# Reading the interface between a minibinder and a MOSC domain-containing protein

On this MOSC domain-containing protein, the binder covers a helix that displays tyrosine, leucine, arginine and glutamate, along with nearby strands and loops rich in charged residues.

Target sequence: MGRVVAIHIASKPGDAPFEISEASLVPGRGIEGDRKYLAAGEKGLEEPGTAVTFIEAEALAAIRHESDIELSAAASRRNVLTERVALNHLVGRRFRVGETELEGFELCEPCRYLQELNGIPNLVSALLHRGGLRARIVKGGTIRPGDPIEEL

Starting sequence of the 92-residue minibinder: MKKAKDLTKEEIVDIILDALETEEVKNGKKKSSEINGIEFTAFFDKNEEVLNFELPDGSMFFYTDDPILVGGELFEADEYKEEVKELYKEYI

Here is the predicted structure of the unmutated complex.
Amino acid sequence: MGRVVAIHIASKPGDAPFEISEASLVPGRGIEGDRKYLAAGEKGLEEPGTAVTFIEAEALAAIRHESDIELSAAASRRNVLTERVALNHLVGRRFRVGETELEGFELCEPCRYLQELNGIPNLVSALLHRGGLRARIVKGGTIRPGDPIEEL
Amino acid sequence: MKKAKDLTKEEIVDIILDALETEEVKNGKKKSSEINGIEFTAFFDKNEEVLNFELPDGSMFFYTDDPILVGGELFEADEYKEEVKELYKEYI
């Protein structure tokens, strides 16, 4: 059974992400308090700008083992750190996180910005195709570390 | 032809301002331009909400609502910080 391990947000674009104890997921708007969140009635970025992002703890461990790369979940700049769930298989799939429901729509591939911000010259190549998942919120609610993740 | 780390603060700010007023860049398209003899390609990454700037030598610099990232180092465009931030707010 997949599980939420940790949740991170950043208040502004470019800010270092910080861990939070729970997140409010709002359909069409994102995670309350996160840099990409849209207030009610506010114009903002089209999808995928309001997407919730996920990364596997297993992927972070893999790049450490394979390439001696230390990347924390916060430094990955993804919102939700997971364990025991194959995020790549959720592209095009509905899944539940606690009481919330999401739909994965694309892989969250690593970018040059992430690589240069962390000062890790081979990060893009190391995380390619395992950088995580972008998902849209279908049914809102609150998620917390320990919540189960289950494909629907 | 300059590398991103050799650009002055004013050169970087001028390039950022140009991109912030370009609709193609806002829509995620890569657009090549030239400002004061400096060639660059700009594009906006909607996922990270970061403007990417690539020079012909492949070096890059980046802008978000916060410090500019050049060659792994962060700095603020002191003189133009508020103008750039206001345009960026309307941009996103």

Every structure here is predicted, and every change in binding is a computational model's estimate rather than a measurement. Each step mutates the parent sequence, meaning the best design so far, and is compared with it.

## Step 1

What happens when the binder's loop residue Glu48 becomes Leu?

The predicted loss is large. Glu48 forms a salt bridge with the target's Arg77 and rests against its Tyr113, whereas the Leu variant cannot be placed on the target with any confidence. Leucine cannot pair with arginine, so the missing charge is a likely cause.

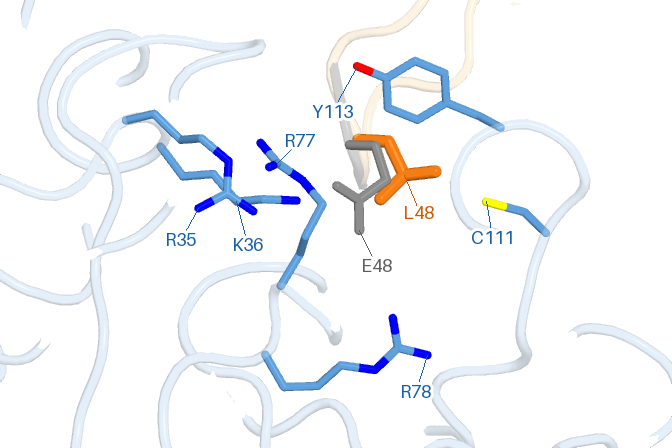
Glu48 to Leu, with the old side chain in gray, the new one in orange and target residues, including Arg77 and Tyr113, in blue. In every panel, a dashed line is a polar contact in that particular model; the text counts only contacts that most of the models share.

## Step 2

How does the binder respond to Phe62 to Leu, in its fourth strand?

It suffers a large predicted loss. The Phe ring lies against Arg112, Tyr113 and Glu116 on the target helix. With Leu, no reliable arrangement of the complex emerges, perhaps because a smaller, branched side chain cannot cover that surface.

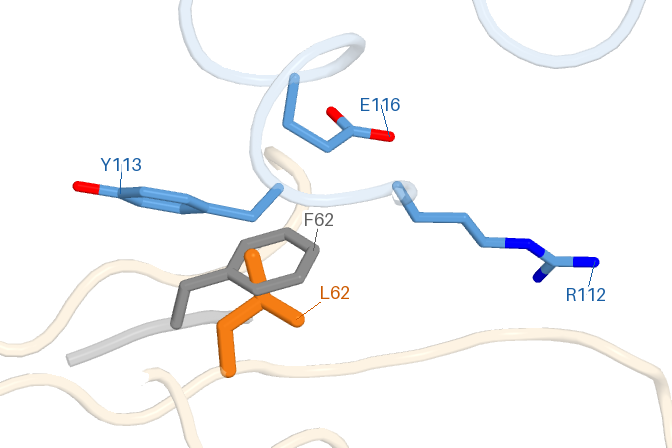
Phe62 to Leu, beside the target's Arg112, Tyr113 and Glu116.

## Step 3

What does Met60 to Phe do on the same binder strand?

The model predicts a loss. Either side chain touches the target's Arg112, so the contacts alone do not explain it. Flexible methionine may fit alongside arginine more easily than a rigid ring.

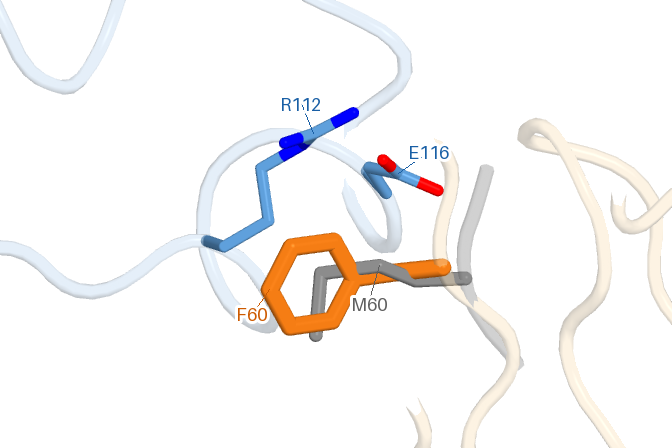
Met60 to Phe, with the target's Arg112 and Glu116.

## Step 4

What follows from Glu49 to Gln, in the binder's third strand?

A predicted gain follows, and Gln49 joins the parent sequence. The residue sits against the target's Pro13 before and after, so no new contact accounts for the result. Glutamine keeps roughly the same shape without the charge, suggesting that a neutral residue suits this spot.

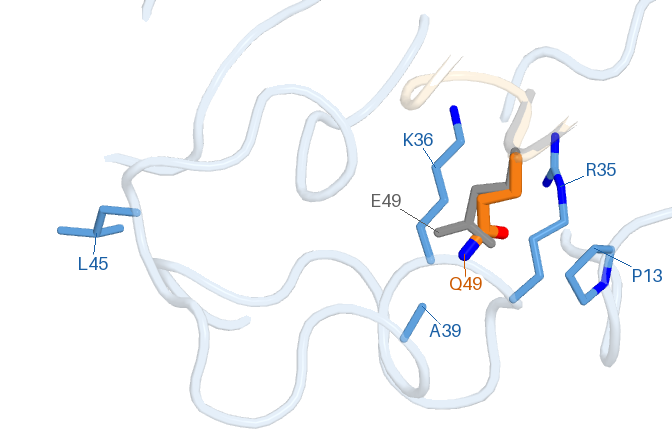
Glu49 to Gln, with target residues including Pro13, Arg35 and Lys36.

## Step 5

How do Asp65 to Asn, in a binder loop, and Tyr88 to His, in its third helix, fare together?

The pair produces a predicted loss. Asp65 grazes the target's Lys12 and Pro13, and Tyr88 just reaches that same proline; neither replacement keeps a stable contact. Weaker attraction to the lysine might contribute, but the mutations' effects cannot be separated.

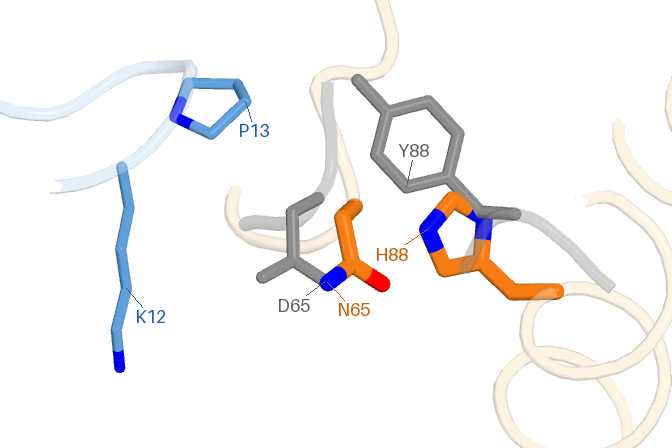
Asp65 to Asn and Tyr88 to His, with the target's Lys12 and Pro13.

## Step 6

What comes of changing the binder's loop residue Asn47 to Tyr?

Predicted binding stays about level, so the parent sequence keeps Asn. A backbone hydrogen bond with the target's Lys36 gives way to a hydrogen bond with its Glu106, while contact with its Arg134 persists. The binder's Tyr47 and Lys46 also meet the target's Pro48. The exchange appears roughly even.

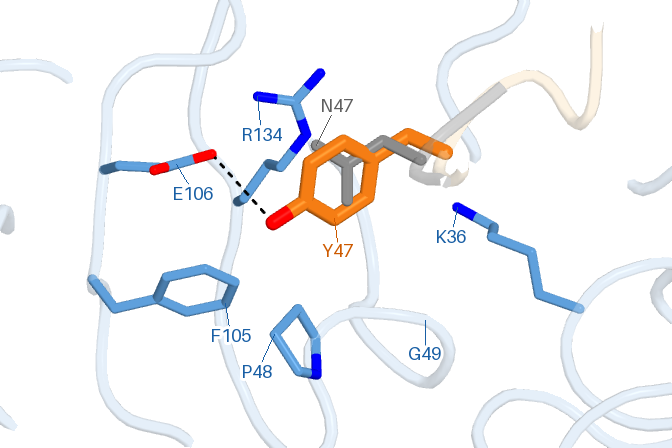
Asn47 to Tyr, with target residues including Lys36, Pro48, Glu106 and Arg134.

## Step 7

What if Asn47 to Tyr comes with Pro67 to Lys, in the binder's fifth strand?

The result is a predicted gain, and both mutations are carried forward. Tyr47 again trades the target's Lys36 for Glu106 as a hydrogen-bond partner, and lies against its Gly49 and Arg134. Where Pro67 has no lasting contact, Lys67 forms a salt bridge with the target's Asp15.

Nearby, the binder's Asp66 pairs with the target's Lys12, and the binder's Glu48 and Asp65 settle against the target's Tyr113 and Pro13, respectively. Since Tyr47 alone changes little, Lys67 is the likelier source of the improvement, though the two could cooperate.

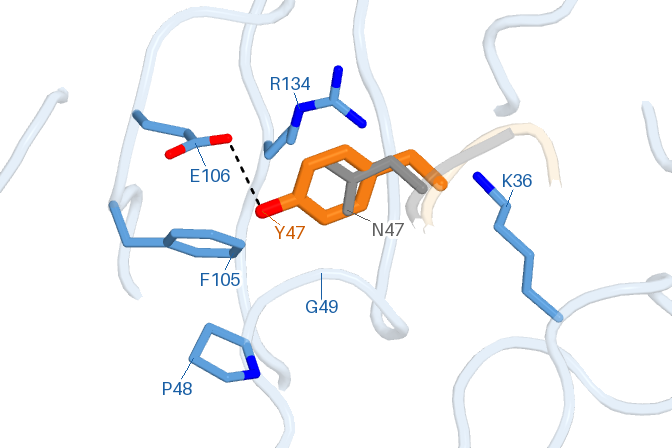
Asn47 to Tyr, with target residues including Gly49, Glu106 and Arg134.

## Step 8

What is the effect of Leu69 to Gly, also in the binder's fifth strand?

A large loss is predicted. Leu69 nestles against the target's Tyr113, Glu116 and Leu117, and glycine has no side chain to reach them. Other contacts shift, and the binder's Glu54 gains a salt bridge with the target's Arg112, but this apparently cannot replace the hydrophobic packing. Glycine may also loosen the strand.

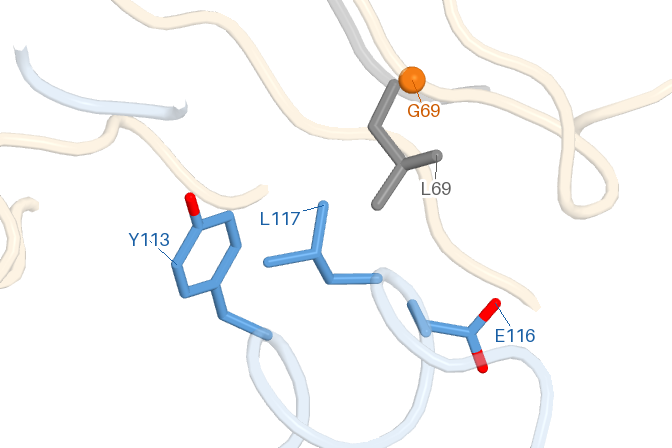
Leu69 to Gly, beside the target's Tyr113, Glu116 and Leu117.

## Step 9

How does Phe62 to Leu behave in the current parent sequence?

Once more, it brings a large predicted loss. Leucine still meets the target's Tyr113 and Glu116 but misses Arg112. The binder's Gln49 also slips off the target's Pro13, and the binder's Leu69 off Tyr113, suggesting that the Phe ring helps seat the wider interface.

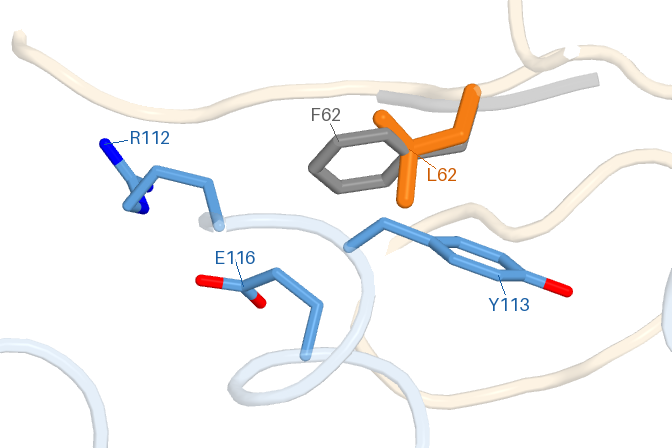
Phe62 to Leu, with the target's Arg112, Tyr113 and Glu116.

## Step 10

What happens when the binder takes Glu48 to Leu and Leu69 to Ile at once?

Together they cause a large predicted loss. Glu48's salt bridges with the target's Arg35 and Arg77 vanish, leaving Leu48 only glancing contacts. Ile69 merely brushes the helix residues that Leu69 sits against, and the binder's Asp66 loses its pairing with the target's Lys12. Given step 1, removing the acid could be enough, so isoleucine's own cost is unknown.

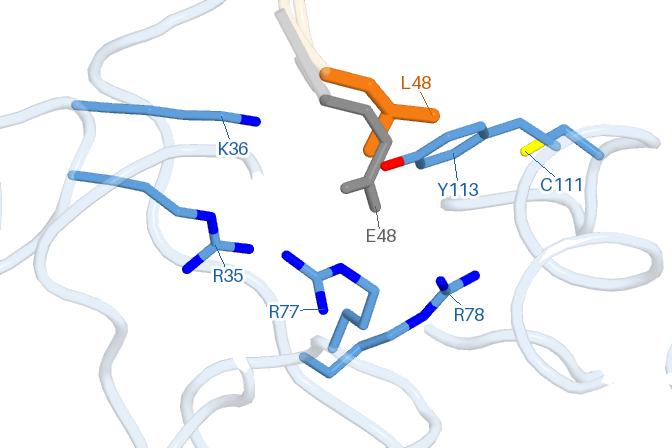
Glu48 to Leu, with target residues including Arg35, Arg77 and Tyr113.

## Step 11

Where does Asn52 to Leu, in the binder's third strand, lead?

It leads to a predicted loss. Asn52 lightly touches the target's Tyr113, while leucine finds no consistent partner, although the binder's Thr64 gains contact with the target's Gly14. These small changes offer no clear explanation.

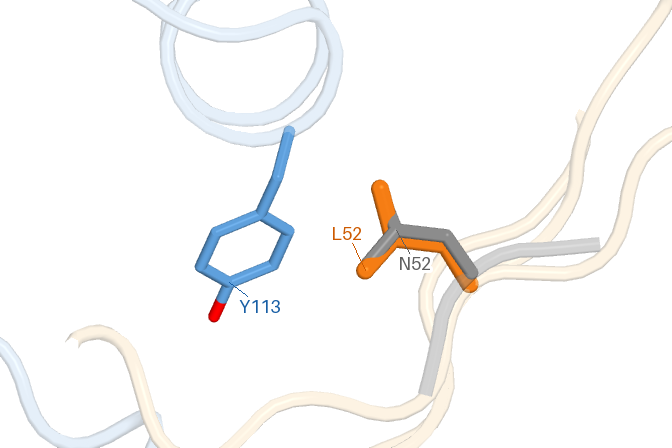
Asn52 to Leu, with the target's Tyr113.

## Step 12

What does changing the binder's Tyr47 back to Asn do, with Lys67 present?

The prediction hardly moves, and Tyr47 stays in the parent sequence. Asparagine gives up the hydrogen bond to the target's Glu106, but makes a backbone hydrogen bond with its Lys36 and also hydrogen-bonds to its Arg134. Tyrosine thus seems dispensable, which points to Pro67 to Lys as the useful mutation in step 7.

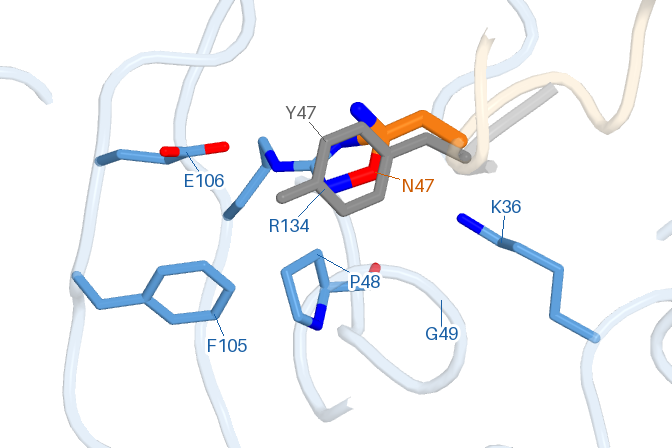
Tyr47 to Asn, with target residues including Lys36, Glu106 and Arg134.

## Step 13

How does the binder fare with Phe62 to Val?

The computed loss is large. Valine reaches the target's Tyr113 but not its Arg112 or Glu116, and the binder's Thr64 and Asp65 come away from the target's Pro13. As with leucine, being hydrophobic seems insufficient without the breadth of the ring.

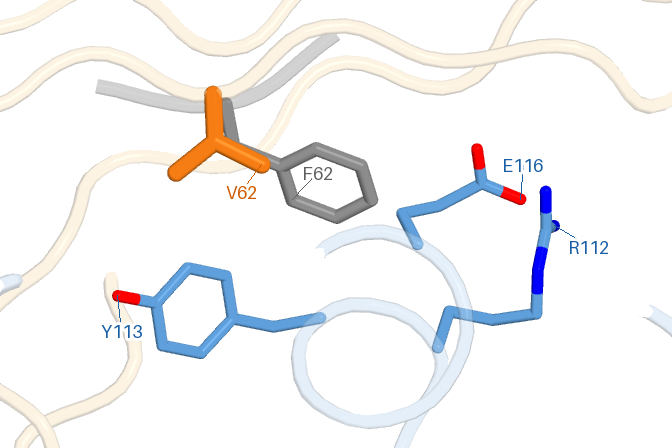
Phe62 to Val, beside the target's Arg112, Tyr113 and Glu116.

## Step 14

What about Leu74 to Val, in the binder's sixth strand?

Modelled binding is essentially unchanged, and Leu74 is retained. Leucine leans on the target's Leu117, which the shorter valine only skims. Close packing at this position appears to contribute little.

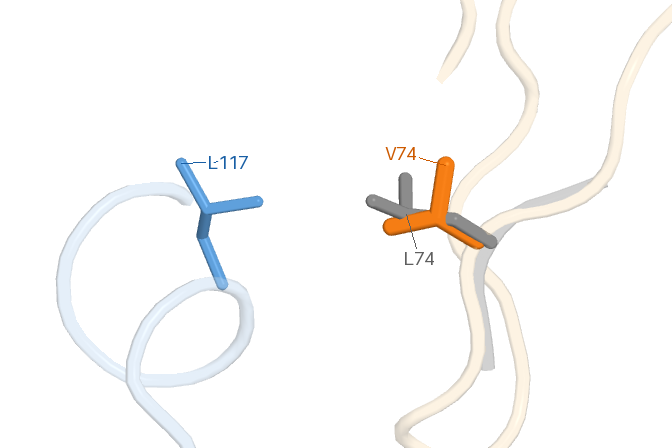
Leu74 to Val, with the target's Leu117.

## Step 15

What results from Thr64 to Val, in the binder's fourth strand?

The model predicts a gain, and the mutation is kept. Thr64 contacts the target's Pro13, while Val64 also fits against its Gly14 and Tyr113. The binder's Glu48 additionally packs against the target's Arg77. Valine swaps a hydroxyl for a methyl group, which probably suits a site lined by proline and tyrosine rings.

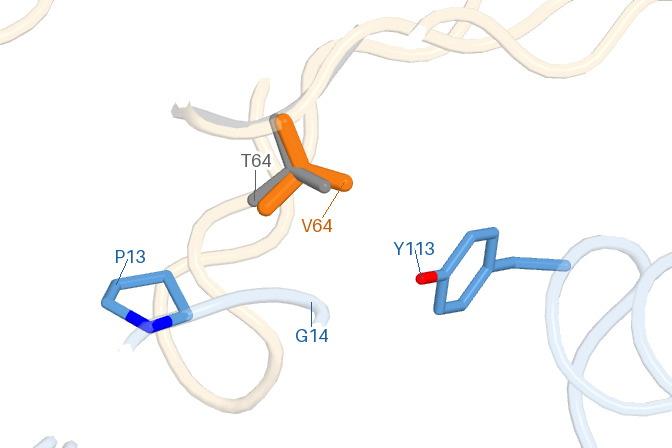
Thr64 to Val, with the target's Pro13, Gly14 and Tyr113.

## The resulting design

The best design combines Asn47 to Tyr, Glu49 to Gln, Thr64 to Val and Pro67 to Lys. It shows a large predicted gain over the start, and its interface is modelled with confidence.

Final sequence: MKKAKDLTKEEIVDIILDALETEEVKNGKKKSSEINGIEFTAFFDKYEQVLNFELPDGSMFFYVDDKILVGGELFEADEYKEEVKELYKEYI

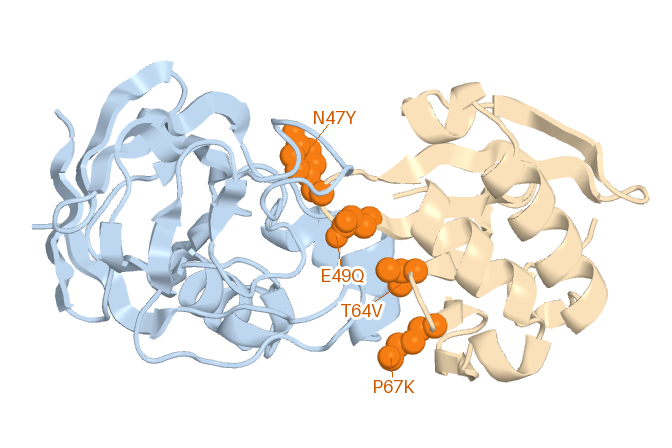
The whole final complex, with the target in pale blue, the binder in pale orange and side chains that differ from the start as orange spheres.

## What this target wants from a binder

The predictions favor a hydrophobic patch around the target's Tyr113, with a broad Phe ring at binder position 62, Leu at 69 and Val at 64. Beside it, they prefer Met to Phe at 60, against the target's Arg112.

Around that patch, they favor complementary charges: the binder's Glu48 facing the target's Arg35 and Arg77, and the binder's Lys67 facing the target's Asp15. The binder's Asp66 pairs with the target's Lys12, though no mutation tests it. Neutral Gln is preferred to Glu at binder position 49, while 47 accepts Asn or Tyr and 74 accepts Leu or Val.

The predictions argue most strongly against removing the binder's acid at 48, shrinking Phe62 or stripping away the side chain of Leu69. They also disfavor Leu at 52 and the combination of Asn65 with His88.